Biochemist: The target is the YcgL domain-containing protein KDI36_19615 from Gammaproteobacteria, possibly just one domain of it: MSRILCDVYKSSIKADLYIYVNRAEGLDRVPEALLKQFGSPALALTFELHAERRMAREDPAVVMQNLAAHGYHLQLPPADTWHG

The starting binder is a 119-residue nanobody: EVQLVESGGGVVQPGGSLRLSCAASGSIFNAGLMAWYRQAPGKQRELVALITAGGQTLSADSVKGRFTISRVNAKDTVYLQMNSLRPEDTALYYCYMNSPSSGGSYEYWGQGTLVTVSS

Predicted starting complex, target first:
Amino acid sequence: MSRILCDVYKSSIKADLYIYVNRAEGLDRVPEALLKQFGSPALALTFELHAERRMAREDPAVVMQNLAAHGYHLQLPPADTWHG
Amino acid sequence: EVQLVESGGGVVQPGGSLRLSCAASGSIFNAGLMAWYRQAPGKQRELVALITAGGQTLSADSVKGRFTISRVNAKDTVYLQMNSLRPEDTALYYCYMNSPSSGGSYEYWGQGTLVTVSS
Repeated sequence: MSRILCDVYKSSIKADLYIYVNRAEGLDRVPEALLKQFGSPALALTFELHAERRMAREDPAVVMQNLAAHGYHLQLPPADTWHG
Repeated sequence: EVQLVESGGGVVQPGGSLRLSCAASGSIFNAGLMAWYRQAPGKQRELVALITAGGQTLSADSVKGRFTISRVNAKDTVYLQMNSLRPEDTALYYCYMNSPSSGGSYEYWGQGTLVTVSS
């Protein structure tokens, strides 16, 4: 059963924008253009990721797939974050 | 050698729509992050939207809800659907790719396609 130690970084410039990485690789596989959207990314959370992990806004299988294939997974702001 | 070729720019009235296309040549499109940048006269180049190799997207706040980036990997092509265009969207639009290679990653830029929003 596949299990990975997952780090979650928060964007310093865009609210509710997070990036998930495998701790073993850190941010090394994140494209520079994408990192620019995070400003000074700050580690917000570390957790053990596996296919049965309950996650509020993300599908753990999709996260694991993106980490394996590309080295990162974005968590986007909720679509309804408008304010006047 | 990778080349990015944009098309679909033109002149459009405010409130109108355009669809930009960027065709990539070379073997590394599927692994690359693709993006659209724009540069208005006298301003710095700014990110408009990006799409990851995994298909996740991020847009600048100024175009959120109006512009949609997409990619079709079978065609090595990225698109920018621009709706509800405004005069401040007038700019030269550049296709961008950041693709992994041994020892790091490479950036590739297109030549740009001009979008003019004017009545």

Where does it sit?

Structural biologist: Across the target's P31 to Q37 and H70 to L74 stretches, also reaching K14 and L17. Numbering is sequential along each chain and follows no antibody scheme. All structures and outcomes here are computed, and none has been checked by experiment. Each mutant is made from and compared with the incumbent, the best design so far.

Biochemist: What do A53L and Q56L do in the binder's CDR2?

Structural biologist: They give a poorer predicted binder. A53 rests against target H70, while Q56 lies against target L74 and hydrogen-bonds to its backbone. Leucine's side chain cannot make that bond, which may matter, but the mutant has no reliable pose to inspect.

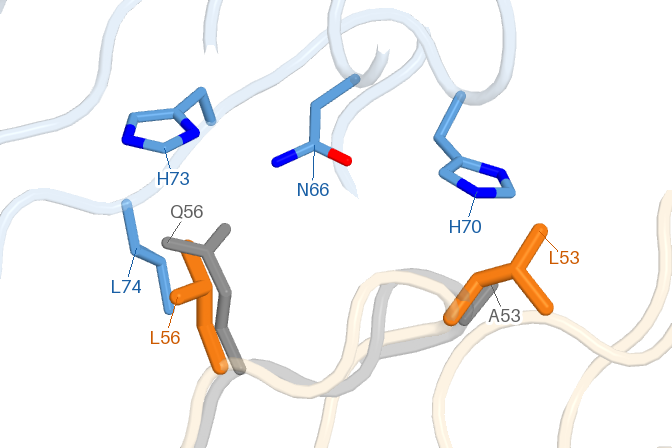
Q56L and A53L overlaid on the earlier pose near target H70 and L74, with old side chains gray, new ones orange and target residues blue. Dashes in these pictures mark polar contacts in a single prediction; the text follows the consensus of the predictions, so the two can differ.

Biochemist: And A53P with P100R?

Structural biologist: That mutant is a better predicted binder and becomes the incumbent. P53 keeps the contact with target H70. In CDR3, P100 has no lasting partner, whereas R100 meets target R29 and P31 and hydrogen-bonds to the R29 backbone. Binder N98 also gains a bond to the target's E32 backbone. Arginine's reach plausibly helps, though neither mutation is tested alone.

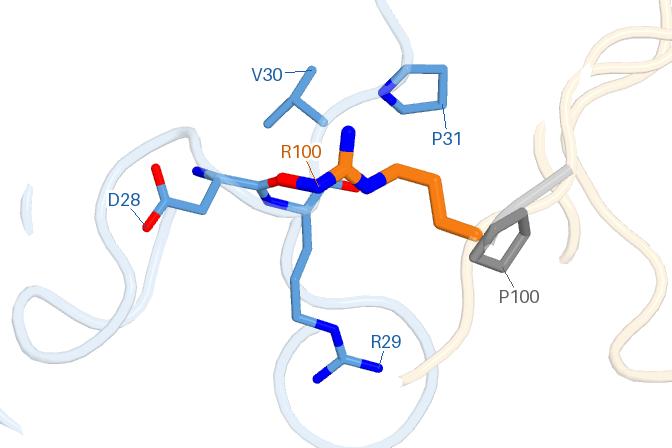
P100R beside target D28, R29, V30 and P31.

Biochemist: What about L58W in CDR2?

Structural biologist: It is far more likely to bind, by the model, and is carried forward. L58 touches target K14, L17 and Q37. With tryptophan the pose shifts, keeping Q37 and engaging the target's tail, W82, H83 and G84. The broad ring probably offers the tail a surface that leucine cannot. Binder L50, Q56 and S59 gain contacts with target W82, L76 and G84 respectively, apparently outweighing losses at binder T52, Y96 and N98.

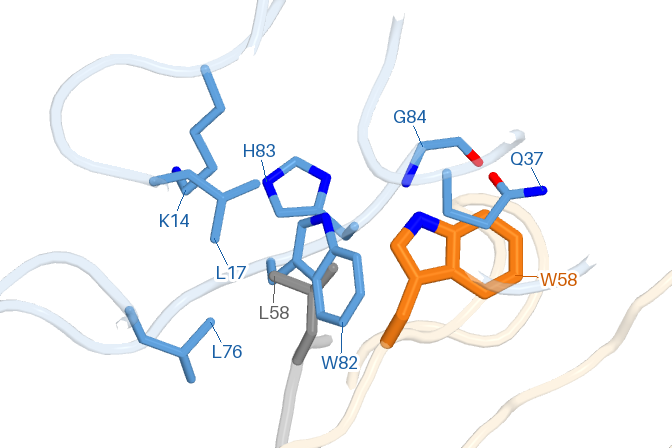
L58W among target K14, L17, Q37, W82, H83 and G84.

Biochemist: How does Q56Y with W58T fare?

Structural biologist: It is a far poorer predicted binder. It gives up both the glutamine bonded to target L74 and the ring against the tail, and cannot be placed with confidence. Either loss could be responsible.

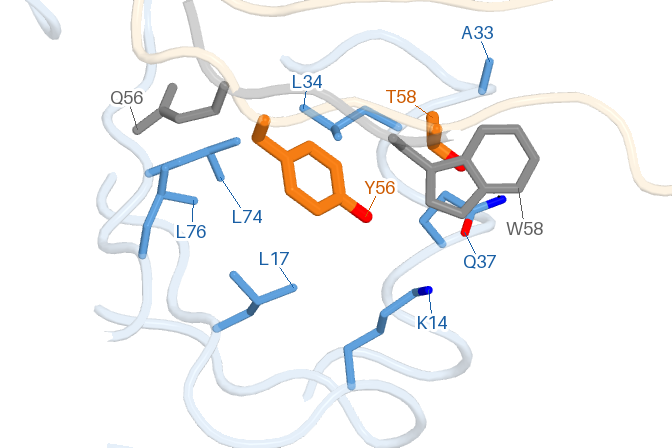
Q56Y and W58T near target Q37, L74 and L76.

Biochemist: And W58L with G103S?

Structural biologist: By the model, this one is less likely to bind. The pose shifts, L58 returns to target K14 and L17, and the tail contacts disappear. CDR3 position 103 has no stable contact either way, so undoing the tryptophan is the likely cause.

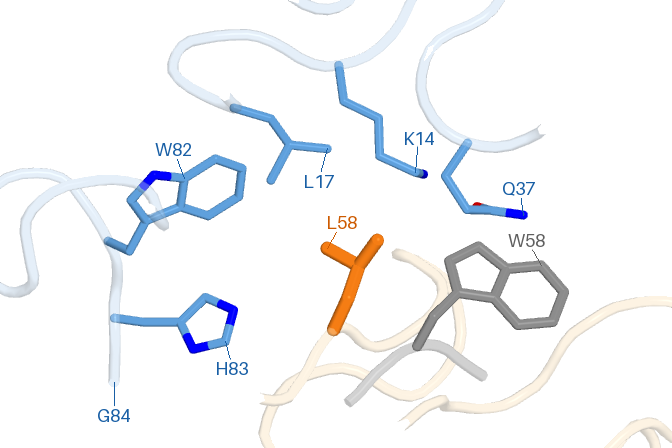
W58L with target K14, L17, Q37 and W82.

Biochemist: What happens with L33F and R100K?

Structural biologist: The result is a much poorer predicted binder. In the incumbent, CDR1's L33 sits against target P31 and L34, and R100 now bonds to the target's D28 backbone. Phenylalanine may be too bulky, or lysine a worse hydrogen-bonding partner, but the mutant's placement is too uncertain to tell.

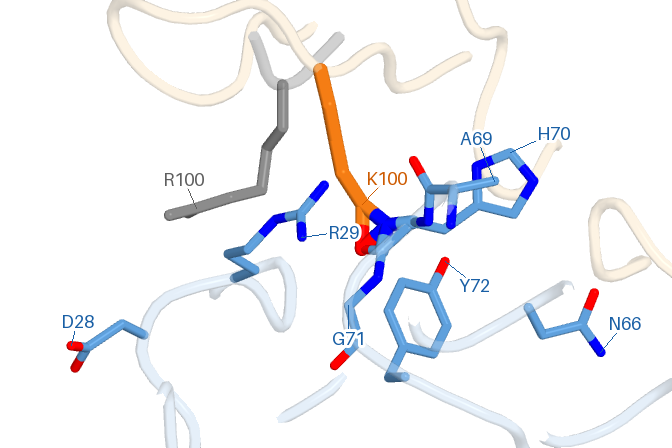
R100K with target D28, R29 and H70.

Biochemist: And L33V with S59D?

Structural biologist: This is a better predicted binder, and both mutations stay. The smaller valine still touches target P31 and L34. CDR2's D59 keeps serine's backbone bond with target G84 and adds one with W82. Binder L50 and Y96 pick up target A33, and N98 regains its bond to target E32. That suggests a closer fit, without showing which mutation produces it.

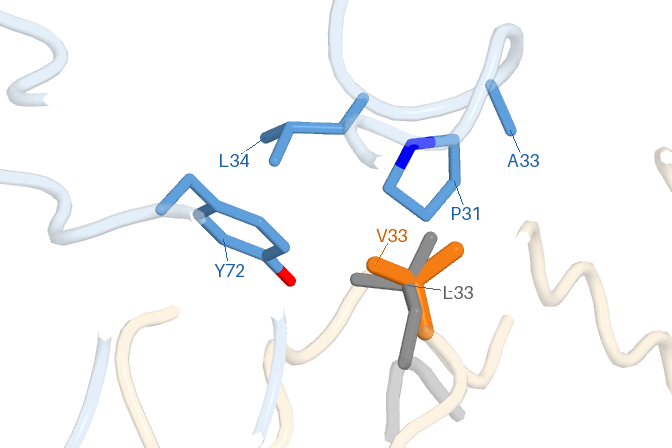
L33V beside target P31, A33 and L34.

Biochemist: What about A31K with S105T?

Structural biologist: The model makes it far less likely to bind. CDR1's A31 only grazes target H70, and CDR3's S105 hydrogen-bonds to target E32. A long lysine or threonine's extra methyl might crowd those spots, but no dependable pose emerges.

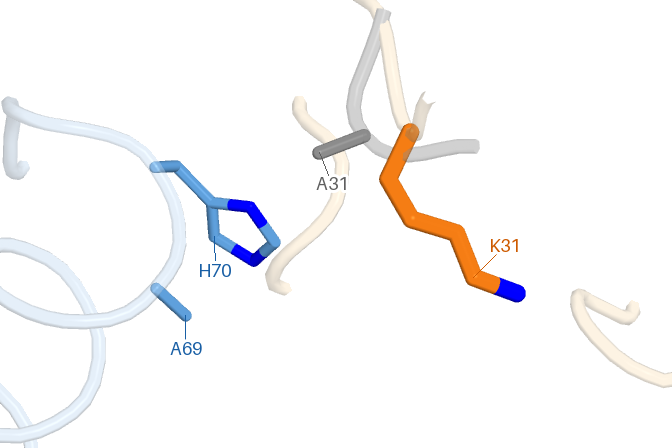
A31K near target A69 and H70.

Biochemist: And G54P with S102R?

Structural biologist: They make a better predicted binder, the new incumbent. Neither original residue has a steady partner. Now P54 in CDR2 brushes target H70, and R102 in CDR3 forms a salt bridge with target E25. Pairing with that acidic loop residue is a plausible gain, though proline may also help by stiffening CDR2.

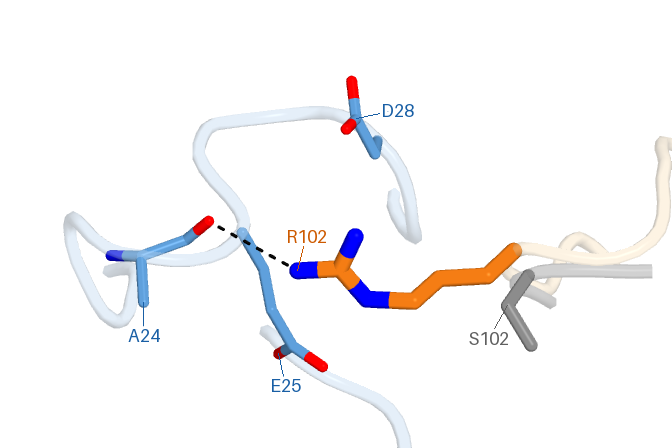
S102R with target A24, E25 and D28.

Biochemist: How does V33R with S105T do?

Structural biologist: It is a far poorer predicted binder, with no trustworthy pose. Valine's partners, target P31 and L34, are nonpolar and probably unsuited to a long, charged side chain. The serine bonded to target E32 changes too, so the blame cannot be assigned.

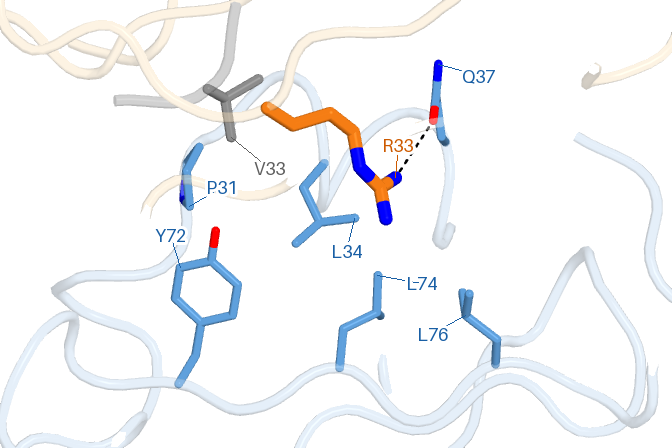
V33R with target P31, L34 and Y72.

Biochemist: What of W58L with R100G?

Structural biologist: That pair is much less likely to bind, by the model. L58 keeps target Q37 but trades the tail for L74 and L76. The incumbent's R100 by now runs along target D28 to E32, bonding to the D28 and V30 backbones and forming a salt bridge with E32. Glycine keeps none of this, so two separate patches suffer together.

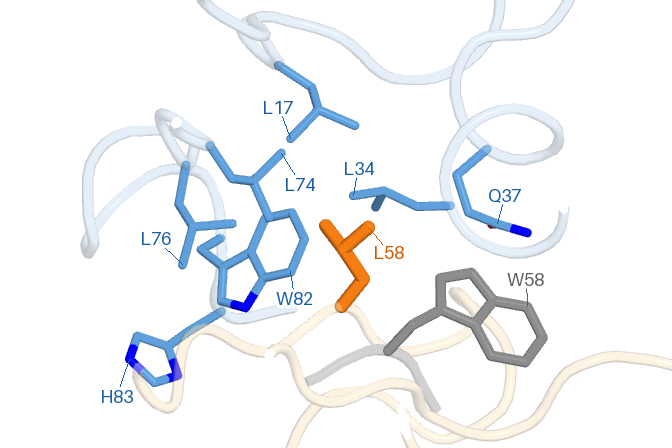
W58L among target Q37, L74, L76 and W82.

Biochemist: And S99G with S101T in CDR3?

Structural biologist: Predicted binding is about the same, so the incumbent stays. Position 99 gains a faint touch on target P31, and position 101 loses its faint touches on D28 and R29. Binder Y96 and R100 shed some contacts at no evident cost.

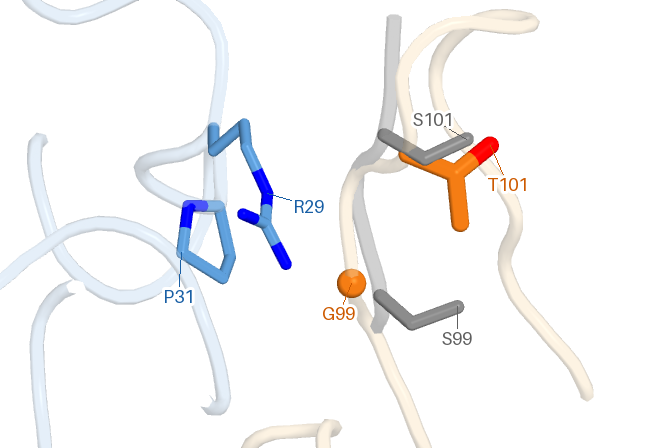
S101T and S99G near target R29 and P31.

Biochemist: What do W58L and D59Q give?

Structural biologist: A far poorer predicted binder. L58 meets target L17, Q37 and L76, leaving the tail. Q59 loses the backbone bonds to target W82 and G84 and merely skims K14. Binder framework residue D61 also loses its bonds to target H83 and G84, suggesting that the tail contacts depend on one another.

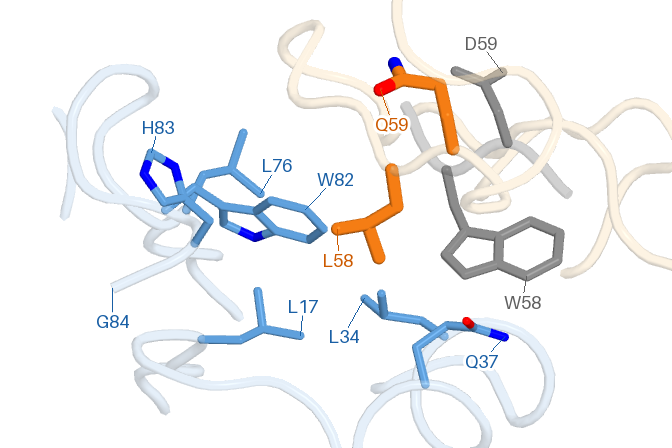
W58L and D59Q with target Q37, W82, H83 and G84.

Biochemist: And S99G with G103S?

Structural biologist: It is about as likely to bind, by the model, and is not kept. G99 just reaches target P31, binder Y96 and R100 again lose some contacts, and position 103 still has no regular partner.

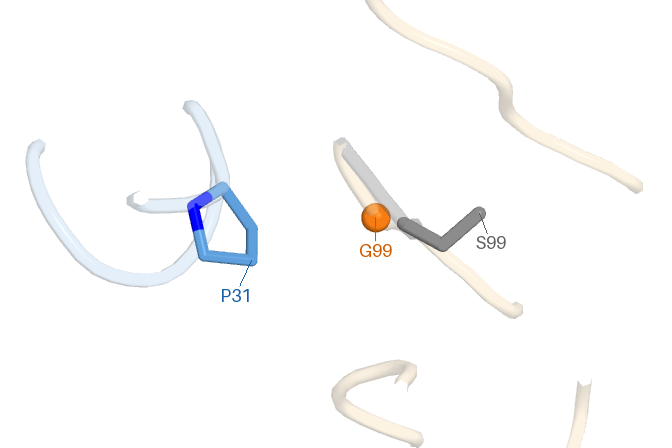
S99G beside target P31.

Biochemist: How about W58N with R100Q?

Structural biologist: This mutant is a much poorer predicted binder, and its pose is unresolved. Asparagine lacks the broad ring that meets the target's tail, and glutamine lacks the charge that pairs with target E32. Both losses probably count.

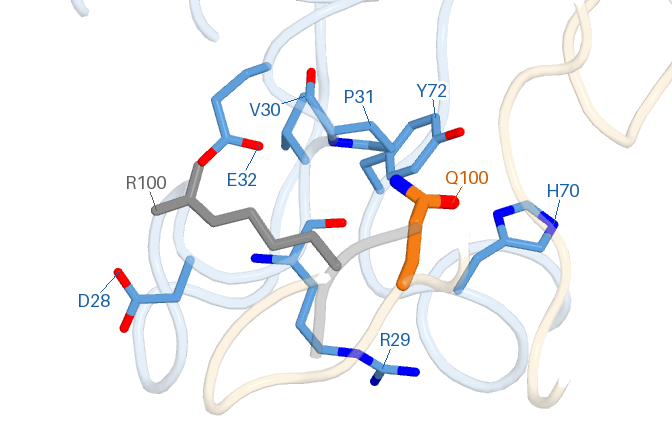
R100Q overlaid on the earlier pose, beside target D28 to E32.

Biochemist: And V33M with N98W?

Structural biologist: By the model, binding is far less likely. V33 touches target P31 and L34, while CDR3's N98 nestles against P31 and A33 and bonds to the E32 and A33 backbones. A small amide suits the start of that target helix. Larger residues may overfill the space, though there is no credible pose to confirm it.

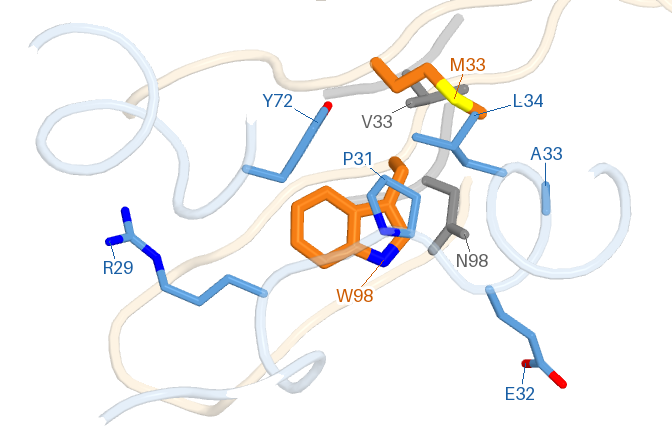
N98W and V33M around target P31, E32, A33 and L34.

Biochemist: What does S99G do alone?

Structural biologist: It is a comparable predicted binder, and the incumbent stands. Serine has no persistent contact, and glycine hardly reaches target P31. Binder Y96, N98 and R100 lose some contacts, and the structure doesn't explain why that is tolerated.

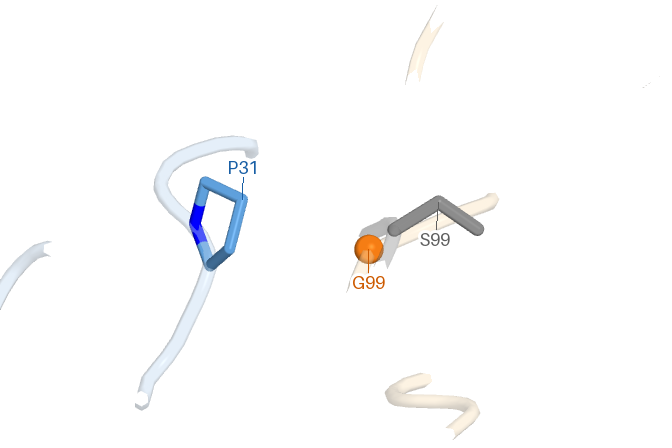
S99G next to target P31.

Biochemist: And R100Y with S105D?

Structural biologist: Together they make a far poorer predicted binder that cannot be reliably positioned. Both original residues engage target E32. Removing a positive charge and adding a negative one there plausibly turns attraction into repulsion.

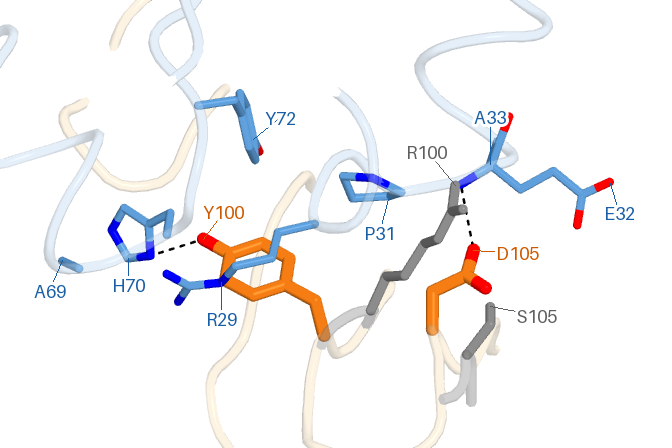
R100Y and S105D with target R29, P31 and E32.

Biochemist: What about Y96R with S101L in CDR3?

Structural biologist: That mutant is less likely to bind, by the model. Y96 lies against target A33, which arginine scarcely touches, and L101 loses serine's light contact with target D28 and R29. Binder V33 and R100 also lose contacts, so the surrounding fit seems to loosen.

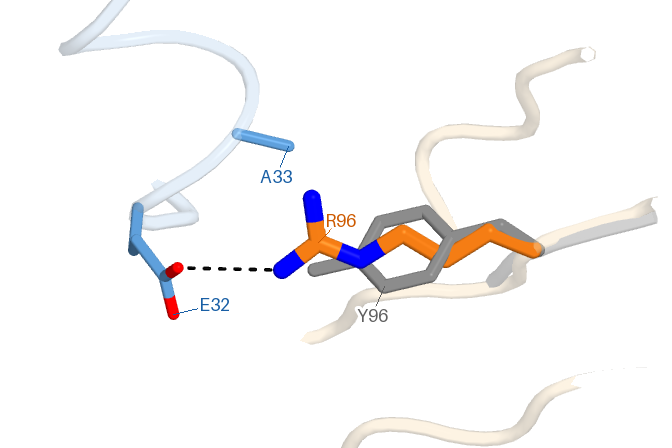
Y96R beside target E32 and A33.

Biochemist: Which design comes out best overall?

Structural biologist: The one carrying L33V, A53P, G54P, L58W, S59D, P100R and S102R. It is a far better predicted binder than the start, with a confidently modelled interface: EVQLVESGGGVVQPGGSLRLSCAASGSIFNAGVMAWYRQAPGKQRELVALITPPGQTWDADSVKGRFTISRVNAKDTVYLQMNSLRPEDTALYYCYMNSRSRGGSYEYWGQGTLVTVSS

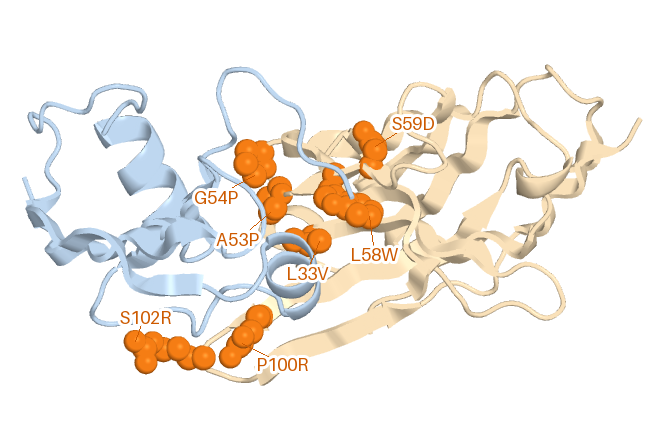
The final complex, with the target pale blue, the binder pale orange and side chains that differ from the start as orange spheres.

Biochemist: So what does this target want from a binder?

Structural biologist: The predictions favor holding two patches. One is the target's W82 to G84 tail, met by tryptophan at binder position 58, the only gain traced to a single mutation. Backbone bonds from binder D59 and contacts from L50, D61 and K64 support it, while Q56 bonds to target L74.

The other runs from target E25 to L34. There the predictions favor arginines at binder positions 100 and 102 for the acidic residues, small hydrogen-bonding side chains at 98 and 105, a compact nonpolar one at 33 and tyrosine at 96. Changes at 99 and 103 make little difference.

They disfavor shrinking W58, replacing R100, enlarging 33 or 98, and putting an acid near target E32, although each of those warnings rests on paired mutations.